Researcher: What are we binding, and with what?

Modeller: The target is the IclR-ED domain-containing protein from *Cohnella rhizosphaerae*, and the chain shown may be one domain of it. The binder is a nanobody. Both chains are numbered straight along the sequence, so antibody numbering schemes don't apply.

Target sequence: MNGPGFVQFSTQIGQTQMLHNSGVGKALAAYMTDERLTHAIAMHGMPKTTEHTMTSASVFKAFLASVREKGYAIEDEEGEAGIRCIAAPIFDHSGKTAGAIGITALRSELPSISFDAFGKLLQEKASAISGKLGYSDERQERPR

Starting nanobody: EVQLVESGGGLVQAGGSLRLSCVASGIIDDVDIDAWYRQPPGNERDWVATIASDGTQYADSVKGRFTVSRDNAKNTLYLQMNSLEPEDTATYYCWDPFNNIWGQGTLVTVSS

Backbone model:
Amino acid sequence: MNGPGFVQFSTQIGQTQMLHNSGVGKALAAYMTDERLTHAIAMHGMPKTTEHTMTSASVFKAFLASVREKGYAIEDEEGEAGIRCIAAPIFDHSGKTAGAIGITALRSELPSISFDAFGKLLQEKASAISGKLGYSDERQERPR
Amino acid sequence: EVQLVESGGGLVQAGGSLRLSCVASGIIDDVDIDAWYRQPPGNERDWVATIASDGTQYADSVKGRFTVSRDNAKNTLYLQMNSLEPEDTATYYCWDPFNNIWGQGTLVTVSS
């Protein structure tokens, strides 16, 4: 029970469980096609795990637009009370998501004002990993 | 084994300055020391500042008084603390979020 949490890696592509209430899930969901995302939501639902969990597909999809704009996702006590996560996507050479990297921490150790700083750090690290996978950031279109 | 080692803490009067440093020691190559935190006596650890490529963000309580800098060649993160106040009394920690490594802490005491 320590300082800001654990760096998490997810290398499972296409895993749909807990897309809406985890930082890594949100980072992956933001780059799914609408058809794939809609199917995943229909298959698994959006169960409420805390008072902050998003349970509306339309609200979640609107939130994912902000994830694409910023390049990182915030999960603010939506999976577990008192826990926050920030995550960024990792892309392979074809421009598809290969995974996500995230930080999970206690709410007190990851205050809202720090989100942008840690989000940008995660983007920088994720971009370095993506580059090792052959991803080029010269011209990138979000997959649809 | 990799350790982060903070130094530069000590006793200083209000209005004074201190400069902390945090350096990585050990075998791991890819250590990025990116953040400062502090833990006031009897309290939870609070975020102080995080350095990213496009600049540094600071907690409101230290903005304008504290400055972070990094020497990538020495793998060292610095915290320049000016205009210190008694409320800045805390153990200060640095953090490498990607390897999830914390320093041991350095105590800063600001007397009124």
């Amino acid at each position: 029970m320590n300082g800001p949490g654990f760096v998490q890696f997810s290398t499972q592509i296409g895993q749909t469980q807990m897309l809406h209430n985890s930082g890594v899930g949100k980072a992956l969901a933001a780059y799914m096609t609408d058809e794939r995302l809609t199917h995943a939501i229909a298959m698994h639902g959006m169960p409420k795990t805390t008072e902050h969990t998003m349970t509306s597909a339309s609200v979640f999809k609107a939130f994912l637009a902000s994830v694409r704009e910023k390049g990182y996702a915030i999960e603010d006590e939506e999976g577990e009370a008192g826990i926050r996560c920030i995550a960024a996507p990792i892309f392979d050479h074809s421009g598809k998501t290969a995974g996500a990297i995230g930080i999970t921490a206690l709410r007190s150790e990851l205050p809202s004002i720090s989100f942008d700083a840690f989000g940008k750090l995660l983007q920088e690290k994720a971009s370095a990993i993506s580059g090792k996978l052959g991803y080029s950031d010269e011209r990138q279109e979000r997959p649809r | 084994e990799v350790q982060l080692v903070e130094s530069g803490g000590g006793l200083v009067q209000a209005g004074g300055s201190l400069r902390l440093s945090c350096v990585a020691s050990g075998i791991i190559d890819d250590v990025d020391i990116d953040a400062w935190y502090r833990q006031p006596p009897g309290n939870e650890r609070d975020w102080v500042a995080t350095i990213a490529s496009d600049g540094t963000q600071y907690a409101d309580s230290v903005k304008g008084r504290f400055t972070v800098s990094r020497d990538n060649a020495k793998n060292t993160l610095y915290l320049q603390m000016n205009s210190l106040e008694p409320e800045d009394t805390a153990t200060y920690y640095c953090w490498d979020p990607f390897n999830n490594i914390w320093g041991q802490g350095t105590l800063v005491t600001v007397s009124s």

Structures and verdicts alike are computed, and every statement about binding rests on a model's estimate of the interface, not on a measurement.

Researcher: How does the starting design sit?

Modeller: Its CDR2 lies along a target helix: T50 rests on A117, F118 and L121, S53 hydrogen-bonds to E124, D54 pairs with K120, and Q57 meets D116 and A117. CDR3 reaches the target's strands and its N-terminal stretch, with W95 against P4, I103 and F118. From the framework, Y37 and W47 cover F118 and its neighbours, while E44 hydrogen-bonds to S108. This is the first incumbent.

Researcher: Take N to A at position 100, in CDR3. The N100 side chain hydrogen-bonds to the backbone of target G5.

Modeller: The variant is expected to be a weaker binder, so the starting design remains the incumbent. The model no longer places A100 reliably. Alanine's side chain cannot hydrogen-bond, which probably costs the link to G5.

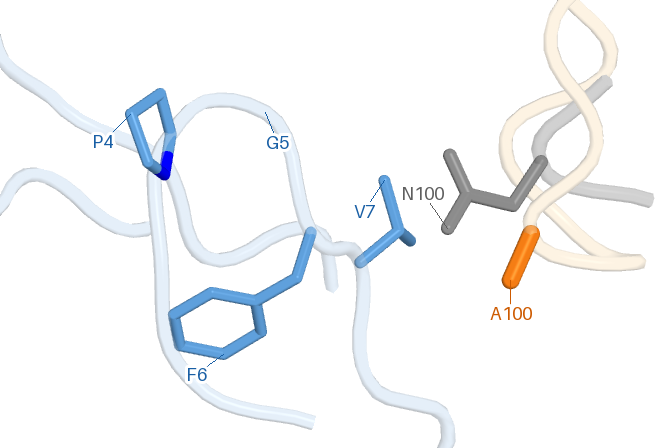
N to A at position 100, old side chain gray and new one orange, with target residues P4, G5, F6 and V7 in blue. Here and below, any dashes link polar atoms that lie close in one sampled model; the discussion ignores those that don't recur across predictions.

Researcher: Next, D to G at position 32, in CDR1. D32 only just reaches target K125.

Modeller: The modelled interaction is essentially unchanged, and the incumbent stays. G32 is still at the edge of K125, though binder F98 loses its contact with L122. Presumably D32 contributes too little in this design for its removal to matter.

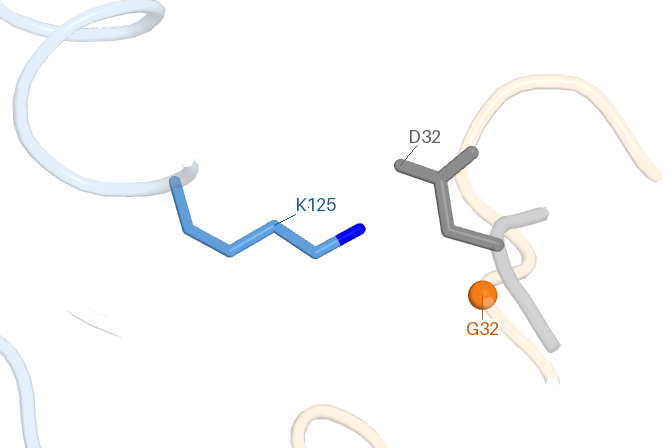
D to G at position 32, near target K125.

Researcher: What about D to V at position 34 with F to I at position 98? D34 rests on target L121; F98 lies against I101, L121, L122 and K125.

Modeller: This variant is expected to be a much weaker binder, and the incumbent holds. Neither new side chain gets a dependable placement. The two substitutions come together, and the contacts don't say which one hurts.

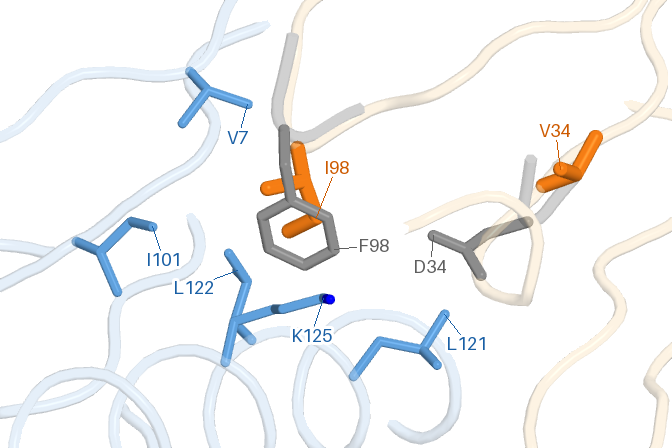
D to V at position 34 and F to I at position 98, with target residues V7, I101, L121, L122 and K125.

Researcher: Then T to I at position 50 with F to Y at position 98. T50 touches A117, F118 and L121, and F98 has the same four neighbours as before.

Modeller: The modelled interaction gets far weaker, so nothing is carried forward. The arrangement around I50 and Y98 can't be trusted. One possible factor is tyrosine's polar hydroxyl among the greasy residues I101, L121 and L122, but the pair was not separated.

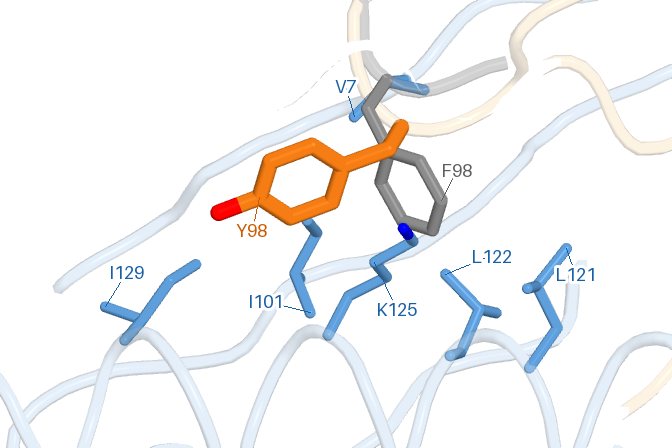
F to Y at position 98, with target residues V7, I101, L121, L122, K125 and I129.

Researcher: Consider S to N at position 53 and P to R at position 97. S53 hydrogen-bonds to E124 through both backbone and side chain; P97 sits at the fringe of V7 and I103.

Modeller: Again a much weaker binder is expected, and the starting design is still the incumbent. No reliable contacts can be read for N53 or R97. A long, charged arginine probably suits the greasy surroundings of position 97 poorly, though N53 may share the blame.

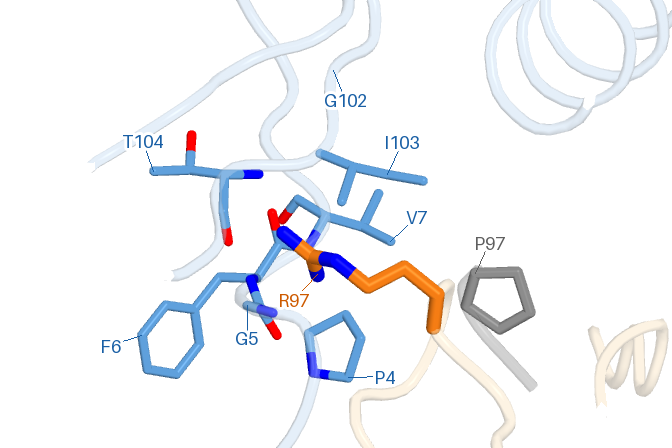
P to R at position 97, laid onto the earlier design's placement, with target residues P4, G5, F6, V7, G102, I103 and T104.

Researcher: Now A to T at position 35 and S to R at position 53. A35 packs against F118, and S53 has its two kinds of hydrogen bond to E124.

Modeller: The prediction drops sharply, and the incumbent is kept. Both new residues lack a trustworthy placement. Arginine's charge is opposite to E124's, so charge alone doesn't explain the result, and the pair leaves the cause open.

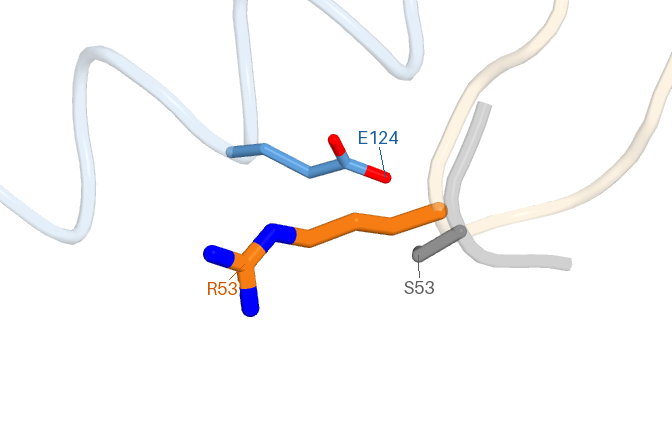
S to R at position 53, laid onto the earlier design's placement, with target E124.

Researcher: Try Q to Y at position 57 and F to L at position 98. Q57 hydrogen-bonds to D116 and packs on D116 and A117; F98 covers I101, L121, L122 and K125.

Modeller: This one is expected to be a stronger binder, and it becomes the incumbent. Y57 still packs on D116 and A117 without the hydrogen bond, while L98 keeps only K125. The listed contacts shrink, so they don't explain the gain, and neither substitution can claim it alone.

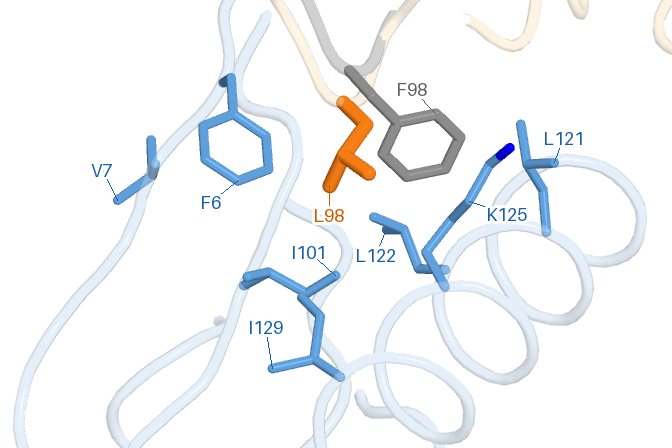
F to L at position 98, with target residues F6, V7, I101, L121, L122, K125 and I129.

Researcher: On that new incumbent, D to S at position 54 and P to R at position 97. D54 forms a salt bridge with K120; P97 skirts F6, I103 and L121.

Modeller: The modelled interaction gets much weaker, and the Y57, L98 design stays. Neither S54 nor R97 is placed with any certainty. Serine cannot keep the charge pairing with K120, but arginine arrives at the same time, so the loss can't be assigned.

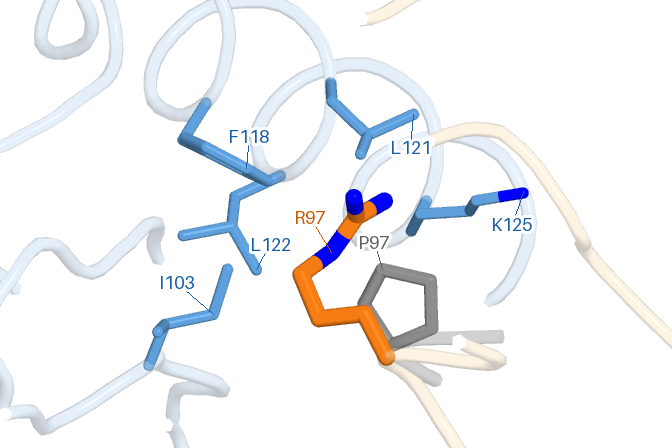
P to R at position 97, laid onto the earlier design's placement, with target residues I103, F118, L121, L122 and K125.

Researcher: A single substitution, then: Y to K at position 57, where Y57 packs on D116 and A117.

Modeller: A far weaker binder is expected, and the incumbent is unchanged. The model can't settle where K57 goes. A likely contributor is the added positive charge close to target K120.

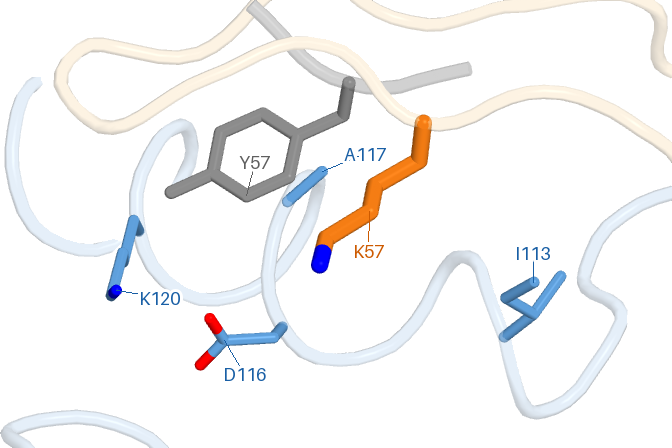
Y to K at position 57, with target residues I113, D116, A117 and K120.

Researcher: And P to G alone at position 97? P97 has only slight contact with F6, I103 and L121.

Modeller: Despite that slight contact, the variant is expected to bind much more weakly, and the incumbent survives. G97 has no dependable position. Glycine is more flexible than proline, so a looser CDR3 is a plausible cause.

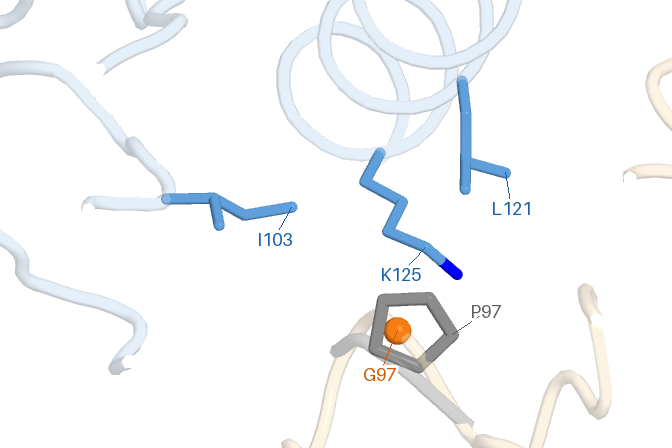
P to G at position 97, with target residues I103, L121 and K125.

Researcher: Next, D to I at position 32 with Y to F at position 57. In this incumbent D32 has a salt bridge with K125, and Y57 packs on D116 and A117.

Modeller: The modelled interaction gets far weaker, so both are dropped. I32 scarcely meets K125, F57 keeps A117 but not D116, and binder N100 loses its packing on F6. Losing the charge pairing with K125 may matter, though this variant doesn't isolate it.

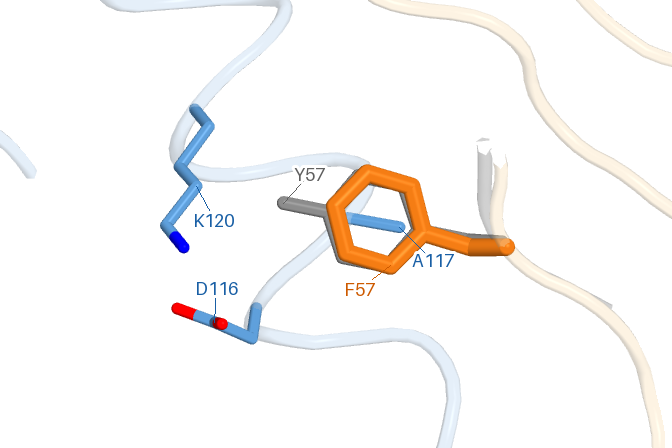
Y to F at position 57, with target residues D116, A117 and K120.

Researcher: What does A to V do at position 52, in CDR2? A52 merely grazes A117, L121 and E124.

Modeller: The variant is expected to be a stronger binder and takes over as the incumbent. V52 now packs on K120, L121 and E124, although N100 loses F6. As the only substitution, it earns the credit; the larger greasy side chain probably covers the helix better.

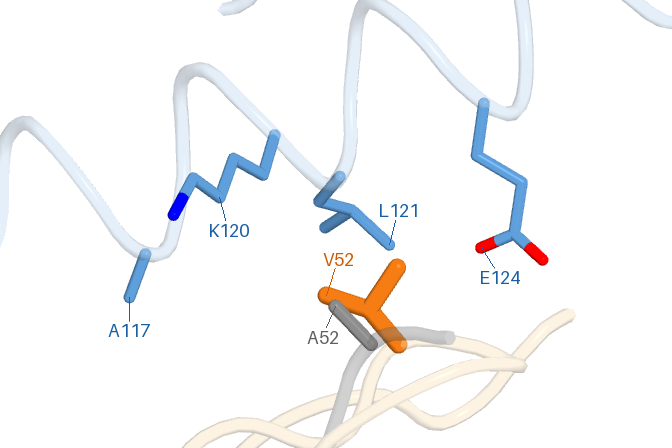
A to V at position 52, with target residues A117, K120, L121 and E124.

Researcher: With V52 in place, try I to F at position 51 and S to D at position 53. I51 lightly touches L121; S53 hydrogen-bonds to E124 through backbone and side chain.

Modeller: The prediction barely moves, and the incumbent stays. F51 touches L121 as lightly as before. D53 keeps the backbone hydrogen bond but loses the side-chain one and sits near E124's like charge. The retained backbone bond may be why the cost is small.

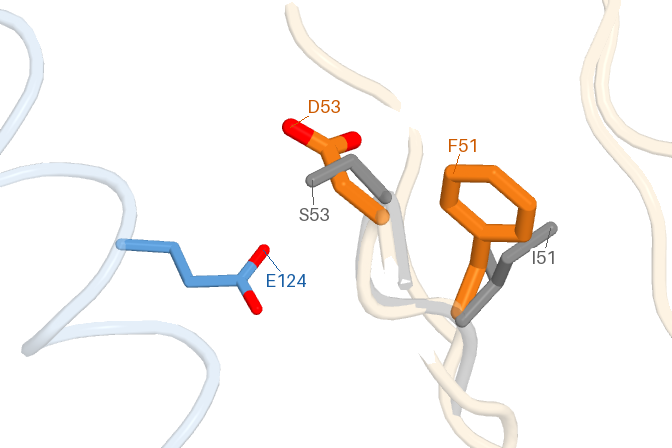
I to F at position 51 and S to D at position 53, with target E124.

Researcher: Now P to S at position 97 and L to Y at position 98. P97 brushes I103, F118 and L121; L98 packs on I101 and K125 and shares a backbone-to-backbone hydrogen bond with F6.

Modeller: A much weaker binder is expected, leaving the incumbent as it was. Neither S97 nor Y98 settles into a credible arrangement. Both bring polar groups towards a largely greasy area, which may be unfavourable, but their effects can't be separated.

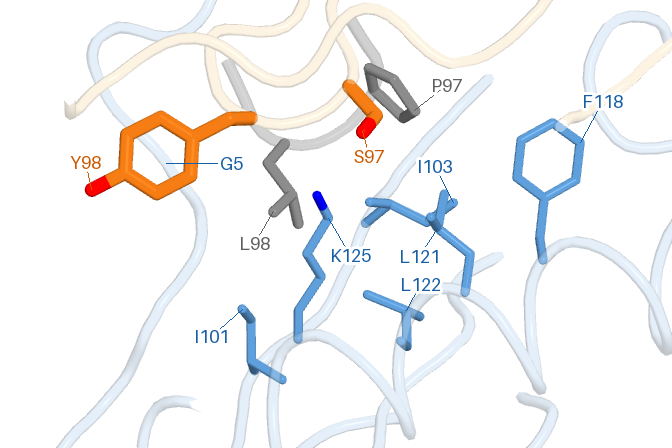
P to S at position 97 and L to Y at position 98, laid onto the earlier design's placement, with target residues G5, I101, I103, F118, L121, L122 and K125.

Researcher: Y to F at position 57 again, this time with P to L at position 97. Y57 packs on A117 and hydrogen-bonds to K120; P97 is still at the margin of I103, F118 and L121.

Modeller: The modelled interaction gets stronger, and this variant is the new incumbent. F57 packs on A117 and K120 without the hydrogen bond. L97 covers I101, I103, L121, L122 and K125. Greasy leucine among greasy residues is a reasonable explanation, though F57 came with it.

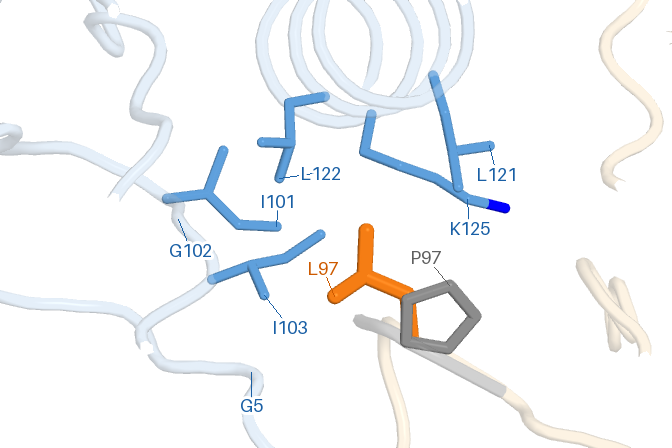
P to L at position 97, with the old binder laid onto the new placement and target residues G5, I101, G102, I103, L121, L122 and K125.

Researcher: Then V to E at position 52 and N to R at position 100. V52 packs on K120 and L121. N100 packs on G3 and G5, its side chain hydrogen-bonds to both their backbones, and its own backbone bonds to G3's.

Modeller: The variant is expected to be a far weaker binder, and the incumbent remains. The nanobody is modelled in a different place. E52 pairs with target K70 and K120 but sits near D116's like charge; R100 pairs with target D76 and E77 but lies near R84 and R107. Charged side chains may favour this other site, yet the new salt bridges don't bring a better prediction.

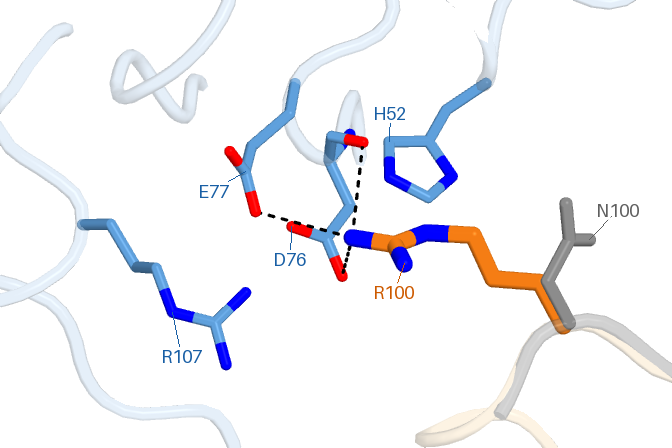
N to R at position 100, with the old binder laid onto the new placement and target residues H52, D76, E77 and R107.

Researcher: And L to K at position 97 with N to Y at position 100? L97 covers I101, I103, L121, L122 and K125, and N100 holds G3 and G5 as just described.

Modeller: The modelled interaction gets much weaker, so the incumbent is retained. Neither K97 nor Y100 can be located convincingly. Lysine puts a positive charge beside K125 and among greasy residues, a probable handicap, but Y100 may contribute too.

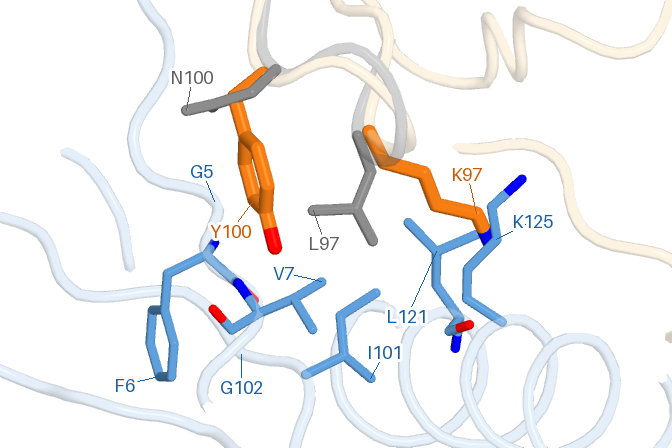
L to K at position 97 and N to Y at position 100, laid onto the earlier design's placement, with target residues G5, F6, V7, I101, G102, L121 and K125.

Researcher: So which design is best overall?

Modeller: The one carrying V52, F57, L97 and L98. It is expected to be a far stronger binder than the starting design.

Final nanobody: EVQLVESGGGLVQAGGSLRLSCVASGIIDDVDIDAWYRQPPGNERDWVATIVSDGTFYADSVKGRFTVSRDNAKNTLYLQMNSLEPEDTATYYCWDLLNNIWGQGTLVTVSS

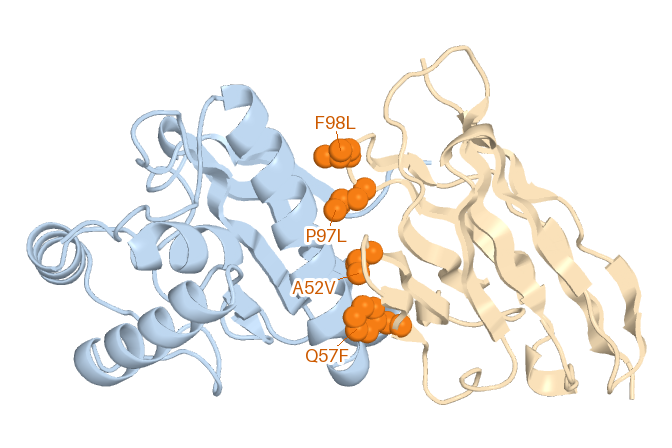
The whole final complex, target pale blue and binder pale orange, with the side chains that differ from the start as orange spheres.

Researcher: What does this target want from a binder?

Modeller: The predictions favor a greasy CDR3 tip against I101, I103, L121 and L122. Leucine at position 97 fits there; arginine, lysine, serine and glycine all accompany large predicted losses, although only glycine was tried alone. At position 98, leucine appears in the improved designs, while tyrosine fares badly in two different pairs.

Along the helix, valine at position 52 is the clearest single gain. Position 57 accepts an aromatic residue near A117 and K120, but lysine there is predicted to be costly. F57 appears in one poor pair and one good one, so its partners matter.

Keep N100, whose side chain reaches the backbone of the target's N-terminal stretch: alanine alone weakens the prediction, and arginine and tyrosine both appear in poor pairs. S53 suits E124; aspartate is tolerated alongside F51, whereas asparagine and arginine appear only in poor pairs. D32 and D54 can pair with lysines, but their value is less certain: D32 was dispensable in the starting design, and D54 was never tested alone. W95, Y37, W47 and E44 keep their contacts in the final design, but were never varied, so their importance is only inferred.

Above all, avoid putting charge into the greasy CDR3 contact, and don't count new salt bridges as progress if the binder has moved elsewhere.